Interviewer: The target is an RNA-binding protein from Deinococcus, possibly a single domain of it: MTGRARRAADTVRPAPQEERGDVQDTIDLQDFLKLRGVVETGGEAKFRVQGGEVRLNGEVETRRRKKLRRGDVVEYAGHVLKVDF

The starting nanobody is: EVQLVESGGGLVQPGGSLRLSCAASGFTFSDYNMAWYRQAPGKGRELVAGITTGGAPSYADSVKGRFTISRDNAKNTLYLQMNSLRPEDTAVYYCAAFQPAWISGSGGYEYWGQGTLVTVSS

Computed backbone of the complex, before any changes:
Amino acid sequence: MTGRARRAADTVRPAPQEERGDVQDTIDLQDFLKLRGVVETGGEAKFRVQGGEVRLNGEVETRRRKKLRRGDVVEYAGHVLKVDF
Amino acid sequence: EVQLVESGGGLVQPGGSLRLSCAASGFTFSDYNMAWYRQAPGKGRELVAGITTGGAPSYADSVKGRFTISRDNAKNTLYLQMNSLRPEDTAVYYCAAFQPAWISGSGGYEYWGQGTLVTVSS
Repeated sequence: MTGRARRAADTVRPAPQEERGDVQDTIDLQDFLKLRGVVETGGEAKFRVQGGEVRLNGEVETRRRKKLRRGDVVEYAGHVLKVDF
Repeated sequence: EVQLVESGGGLVQPGGSLRLSCAASGFTFSDYNMAWYRQAPGKGRELVAGITTGGAPSYADSVKGRFTISRDNAKNTLYLQMNSLRPEDTAVYYCAAFQPAWISGSGGYEYWGQGTLVTVSS
């Protein structure tokens, strides 16, 4: 389903901050790994990412706070994890 | 053959210190991130401390300020200095090695030792 979910409640748009329905939500790489249960803690995520054990979209990513968007693919520890929120 | 052999575990009183060592062989030690994990009875394994190929340490919040991880690439040895030990530090401690993705492609190799028991009890 690809319908515009809408910034449904926004009737007046004086500033872009209320564009939540159109703004792509992001998650930090470290938080995504925790959310998906492939690491237990933020410290473990930091260690694994900074150690070069994680690929983002085919490339090694060492920035634990790298913002992920819908459609990004994370590879780690034999898992291929698509960001699908 | 890859081997990770832990030593230095034992029984110690609260407030005491222990130094764990992990002797590694069968792989290029300097190419691997190294870590100590621990597993207490009835719990899952958790990261205690890690140190990257570049020497950057990381610690679980519960051990920061008390534990120090280090590595000696010339001796193929990983260390964990544990100070101010508490009963909740009681666990089997495992040495682990993790290969960065740029060396092995995606999903690099990991190796684990057999563990060394640390018991903190009066």

Designer: The structures are models and every effect on binding is predicted from them, so nothing here is measured.

Interviewer: Numbering each chain sequentially, what does the binder swap Phe98 to Tyr do in CDR3?

Designer: Predicted binding is much weaker. Phe98 lies against target Phe47, Arg48 and Glu53, whereas the mutant has no reliable placement. Tyrosine adds only a hydroxyl, so the site may lack room or a partner for that group at the ring's tip.

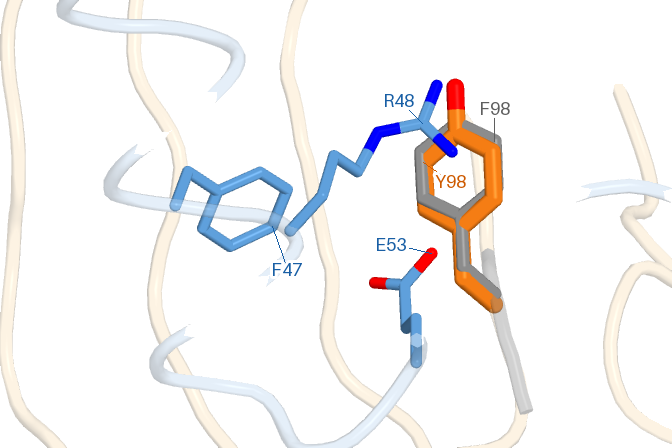
Phe98 to Tyr on the parent pose, with the old side chain gray, the new one orange, and target Phe47, Arg48 and Glu53 blue. Each close-up shows one of several predicted models, with close polar atoms joined by dashes; some don't hold up in repeat predictions, and the text doesn't count them.

Interviewer: What about Phe98 to Ile?

Designer: Computed binding goes down sharply, and no trustworthy complex emerges. Isoleucine is still hydrophobic, but its short, branched shape probably cannot cover the surface the ring reaches.

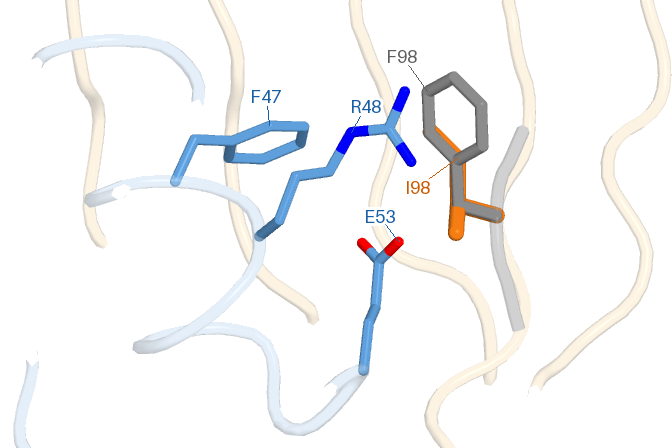
Phe98 to Ile on the parent pose, beside target Phe47, Arg48 and Glu53.

Interviewer: And Phe98 to Pro?

Designer: That swap is computed to be unfavorable. The docking is again uncertain, so I can only infer that proline gives up the ring's reach and may strain the backbone. The starting design remains the parent sequence.

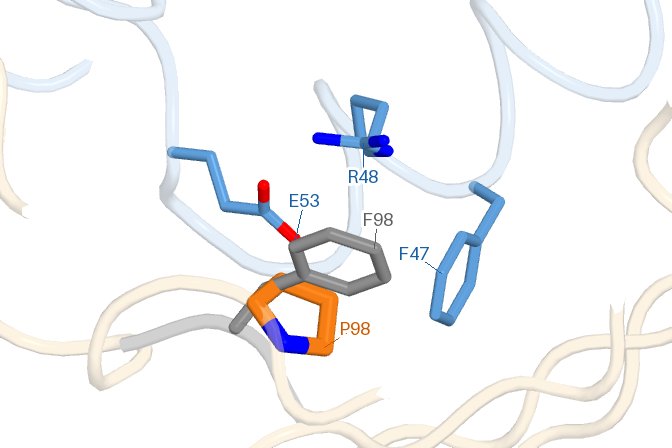
Phe98 to Pro on the parent pose, with target Phe47, Arg48 and Glu53.

Interviewer: In CDR1, how does Asn33 to Val fare?

Designer: It is predicted to diminish binding greatly. Asn33 touches target Phe47 and Gly51 and hydrogen-bonds to Glu53 and the Gly51 backbone. Valine's side chain can make neither bond, which may be why the mutant finds no dependable fit.

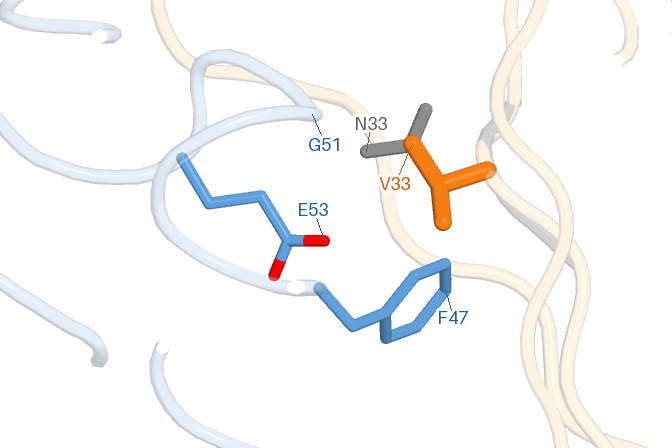
Asn33 to Val on the parent pose, near target Phe47, Gly51 and Glu53.

Interviewer: What happens with Gln99 to Pro in CDR3?

Designer: Predicted binding is much stronger, and this becomes the parent sequence. Both residues only graze target Glu53, so direct contact does not explain it. The binder shifts, its Ala101 losing a backbone hydrogen bond to target Arg55 and its Trp102 leaving target Gly51 and Gly52. Proline may stiffen the loop in a useful shape.

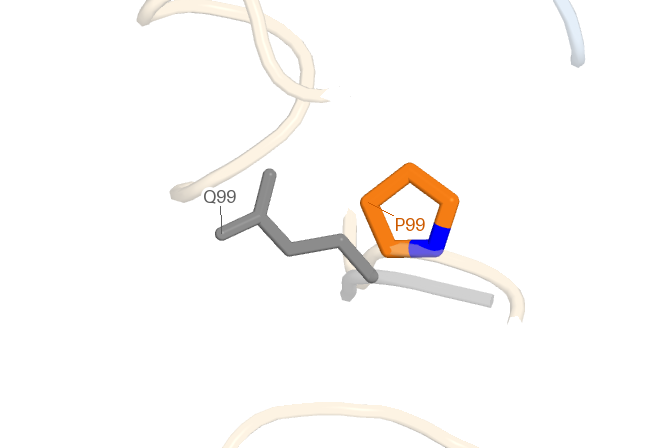
Gln99 to Pro, with no target residue close enough to be drawn.

Interviewer: On that parent, what does Phe98 to Tyr do?

Designer: The mutant is expected to be a far weaker binder. Phe98 still meets target Phe47, Arg48 and Glu53 in the parent, and tyrosine again leaves the complex poorly defined. The shift apparently makes the hydroxyl no easier to accommodate.

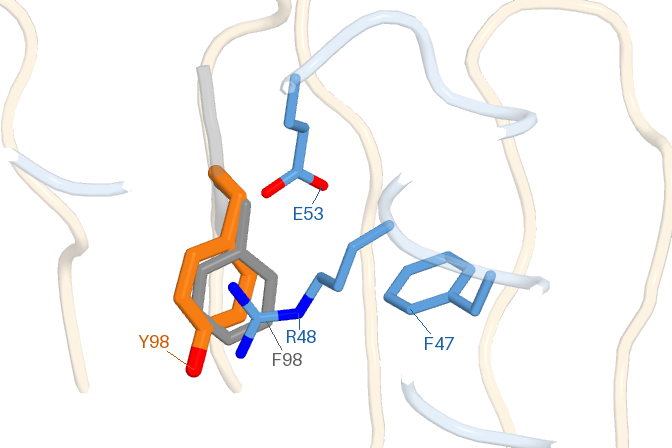
Phe98 to Tyr on the Pro99 parent's pose, beside target Phe47, Arg48 and Glu53.

Interviewer: And Phe98 to Arg?

Designer: Computed binding is essentially unchanged, so Phe98 stays. Arginine gives up packing against target Phe47 and Arg48 and brings its positive charge near Arg48, but it forms a salt bridge with Glu53. Binder Trp102 also regains target Gly52. The gains and losses plausibly cancel.

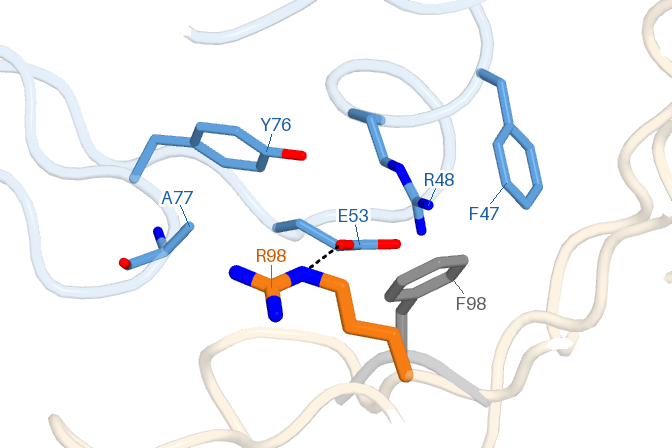
Phe98 to Arg among target Phe47, Arg48, Glu53, Tyr76 and Ala77.

Interviewer: Further along CDR3, what about Ala101 to Pro?

Designer: It is computed to be strongly unfavorable. Ala101 makes a backbone-to-backbone hydrogen bond with target Gly52 and touches Glu53 and Arg55. Proline, which has no amide hydrogen to donate, merely rests against Gly52. Binder Asn33 also loses its bond to target Glu53, and new contacts from binder Pro57 and Ser58 to target Lys46 apparently cannot compensate.

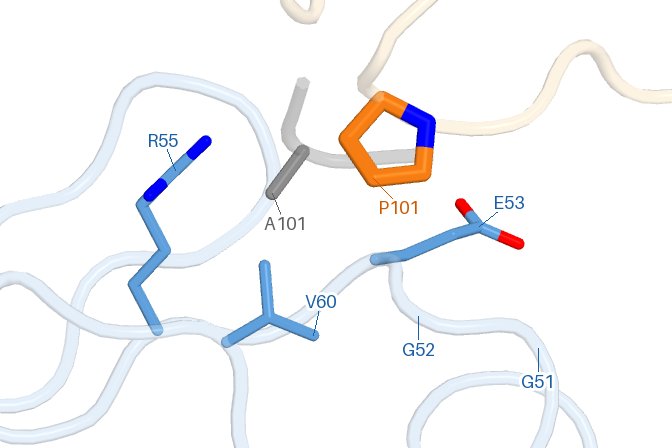
Ala101 to Pro with target Gly51, Gly52, Glu53, Arg55 and Val60.

Interviewer: In CDR2, what does Gly50 to Phe do?

Designer: Computed binding goes down steeply. Binder Gly50 only brushes target Phe47, while the mutant docks differently, its new ring against target Asp31, Lys34 and Leu35. The original arrangement probably has no space for a large side chain here.

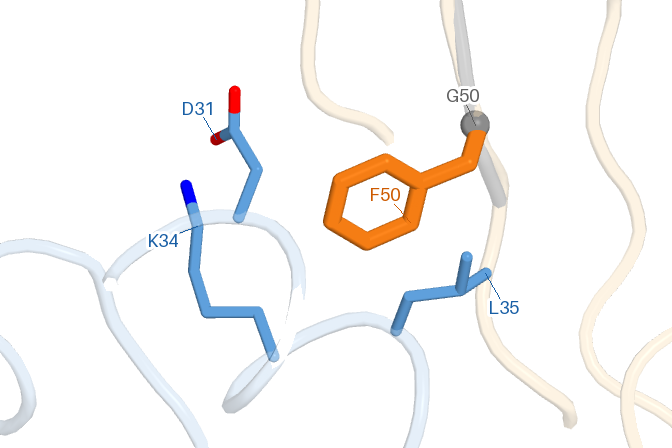
Gly50 to Phe, with the parent overlaid on the mutant's pose, near target Asp31, Lys34 and Leu35.

Interviewer: And Ser58 to Pro, also in CDR2?

Designer: Predicted binding is far weaker. Ser58 has only marginal contact with target Lys46 and Phe47, yet the mutant cannot be placed with confidence. Proline may distort the local backbone.

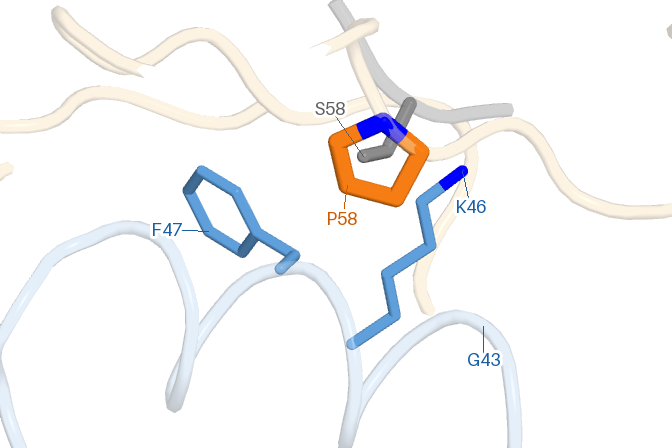
Ser58 to Pro on the parent pose, beside target Gly43, Lys46 and Phe47.

Interviewer: How does Ala101 to Leu fare?

Designer: It is predicted to boost binding, and it joins Pro99 in the parent sequence. Leucine keeps the backbone bond to target Gly52 and extends the packing from Glu53 and Arg55 to Gly52, Val54 and Val60, likely burying nonpolar surface that alanine cannot reach. Elsewhere, binder Pro57 and Ser58 engage target Lys46 and binder Trp102 meets target Gly52, though binder Thr52 leaves target Phe47.

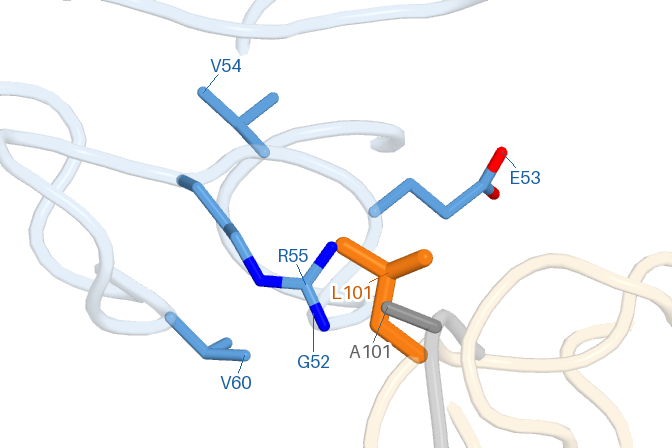
Ala101 to Leu, with the parent overlaid on the mutant's pose, among target Gly52, Glu53, Val54, Arg55 and Val60.

Interviewer: What comes of Ser58 to Ile?

Designer: That mutant is expected to be a much weaker binder. Serine now sits against target Lys46 and Phe47, and isoleucine adds Gly43. However, binder Pro57 loses its backbone bond to target Lys46, and binder Thr52 and Leu101 lose packing with target Gly51 and Gly52, respectively. The extra bulk may wedge the surfaces apart.

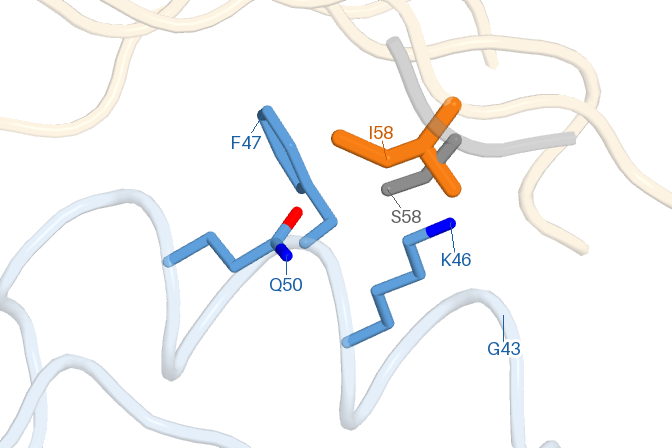
Ser58 to Ile with target Gly43, Lys46, Phe47 and Gln50.

Interviewer: And Ser58 to Gly?

Designer: This is computed to be highly unfavorable. Glycine holds no lasting contact with the target, and the bond from binder Pro57 to target Lys46 again disappears. With proline and isoleucine, this suggests the position suits a small side chain on an undistorted backbone.

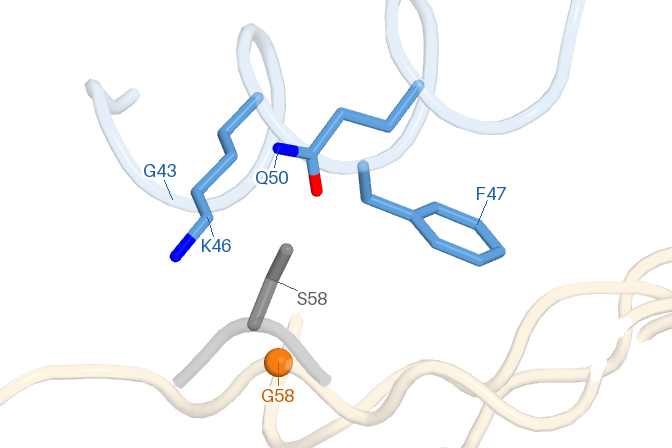
Ser58 to Gly with target Gly43, Lys46, Phe47 and Gln50.

Interviewer: What does Leu101 to Gly do?

Designer: Computed binding goes down a long way. Glycine keeps the backbone bond to target Gly52 and adds one to Arg55, but all of leucine's packing is gone, as are the contacts of binder Pro57 and Ser58 with target Lys46. Backbone bonds alone seem unable to replace the hydrophobic side chain.

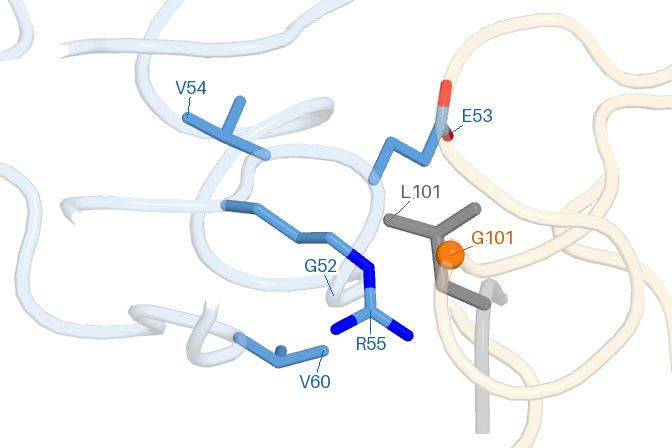
Leu101 to Gly among target Gly52, Glu53, Val54, Arg55 and Val60.

Interviewer: Next door in CDR3, what about Pro100 to Ser?

Designer: It is predicted to diminish binding severely. Pro100 rests against target Gly52, and the serine mutant has no convincing docked position. The swap may cost both that contact and the rigidity that positions binder Leu101.

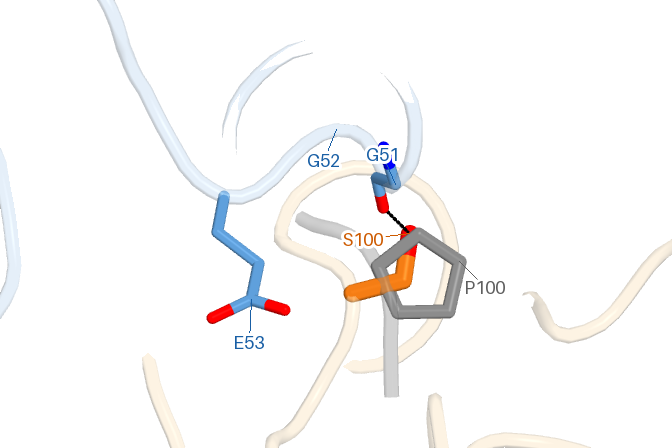
Pro100 to Ser near target Gly51, Gly52 and Glu53.

Interviewer: And Tyr109 to Lys, in the same loop?

Designer: Computed binding goes up, so Lys109 enters the parent sequence. Neither residue touches the target consistently, and the only contact change is that binder Trp102 leaves target Val60. The contacts do not explain this gain.

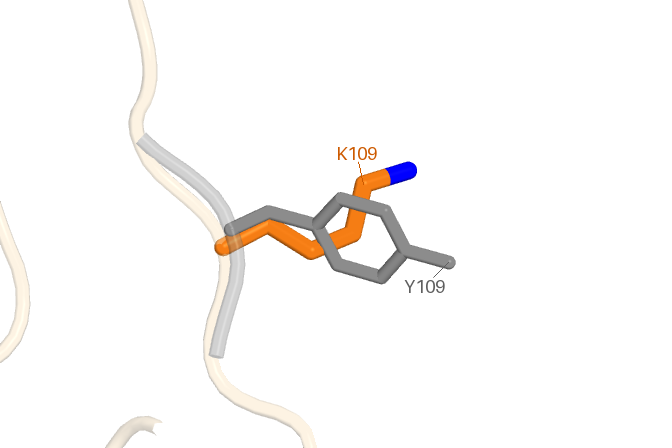
Tyr109 to Lys, with no target residue near enough to be drawn.

Interviewer: How does Gly50 to Met fare in CDR2?

Designer: Predicted binding is much weaker. Glycine's faint contact with target Phe47 gives way to a different docking, with methionine against target Lys34 and Leu35. A flexible chain behaves like the rigid phenylalanine ring, which points to size as the problem.

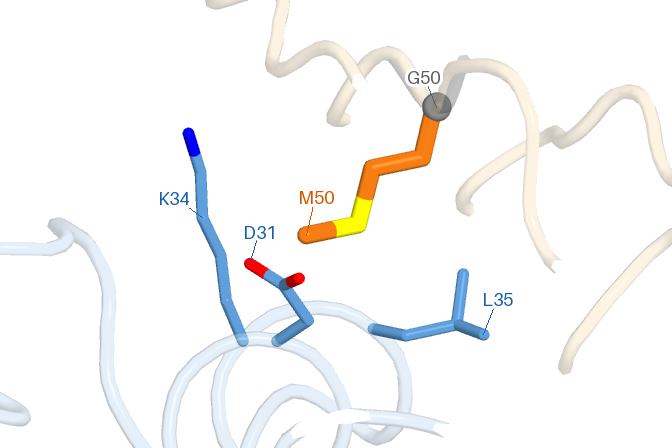
Gly50 to Met, with the parent overlaid on the mutant's pose, near target Asp31, Lys34 and Leu35.

Interviewer: What happens with Ala35 to Ile in CDR1?

Designer: The swap is computed to be very unfavorable. Alanine's methyl group sits against target Phe47, and the mutant yields no reliable complex. Isoleucine probably crowds that ring.

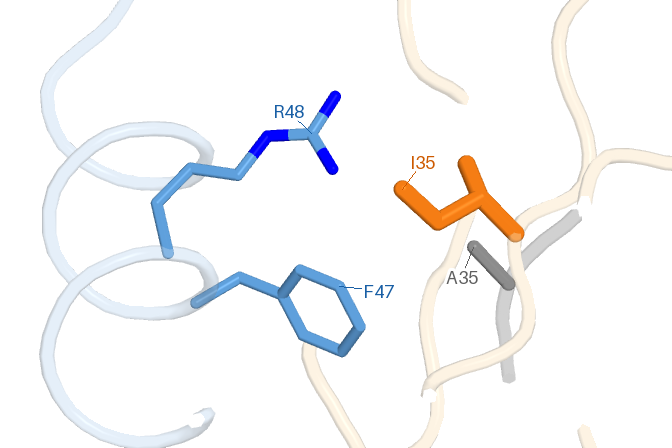
Ala35 to Ile on the parent pose, beside target Phe47 and Arg48.

Interviewer: Which design comes out best overall?

Designer: The one carrying Gln99 to Pro, Ala101 to Leu and Tyr109 to Lys, which has a confidently modelled interface and is expected to be a much stronger binder than the start: EVQLVESGGGLVQPGGSLRLSCAASGFTFSDYNMAWYRQAPGKGRELVAGITTGGAPSYADSVKGRFTISRDNAKNTLYLQMNSLRPEDTAVYYCAAFPPLWISGSGGKEYWGQGTLVTVSS

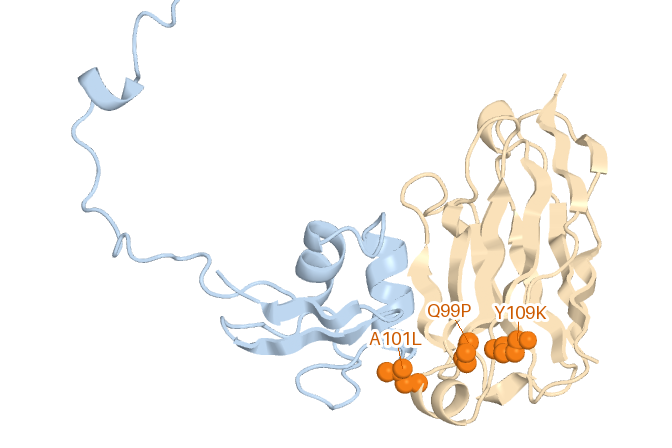
The whole final complex, with the target pale blue, the binder pale orange, and the side chains of Pro99, Leu101 and Lys109 as orange spheres.

Interviewer: So what does this target want from a binder?

Designer: The predictions favor a close fit around target Phe47, supplied by binder Asn33, Ala35, Ser58 and Phe98. Asn33 and Ser58 offer small polar side chains that hydrogen-bond to the target backbone, while positions 35 and 50 do best kept small. Position 98 suits phenylalanine, with arginine about equal, probably through its salt bridge. Around this core, the binder's framework Tyr37 and Leu47 meet target Arg48 and Glu44, its Thr52 covers target Gln50 and Gly51, and its Pro57 backbone bonds to target Lys46.

In CDR3, they favor prolines at 99 and 100 and a hydrophobic residue such as leucine at 101, able to bond to the backbone of target Gly52 while reaching Val54 and Val60. Lysine at binder position 109 is favored for no evident structural reason. They disfavor bulk at binder positions 35, 50 and 58, valine at 33, serine at 100, glycine or proline at 58 and 101, and tyrosine, isoleucine or proline at 98.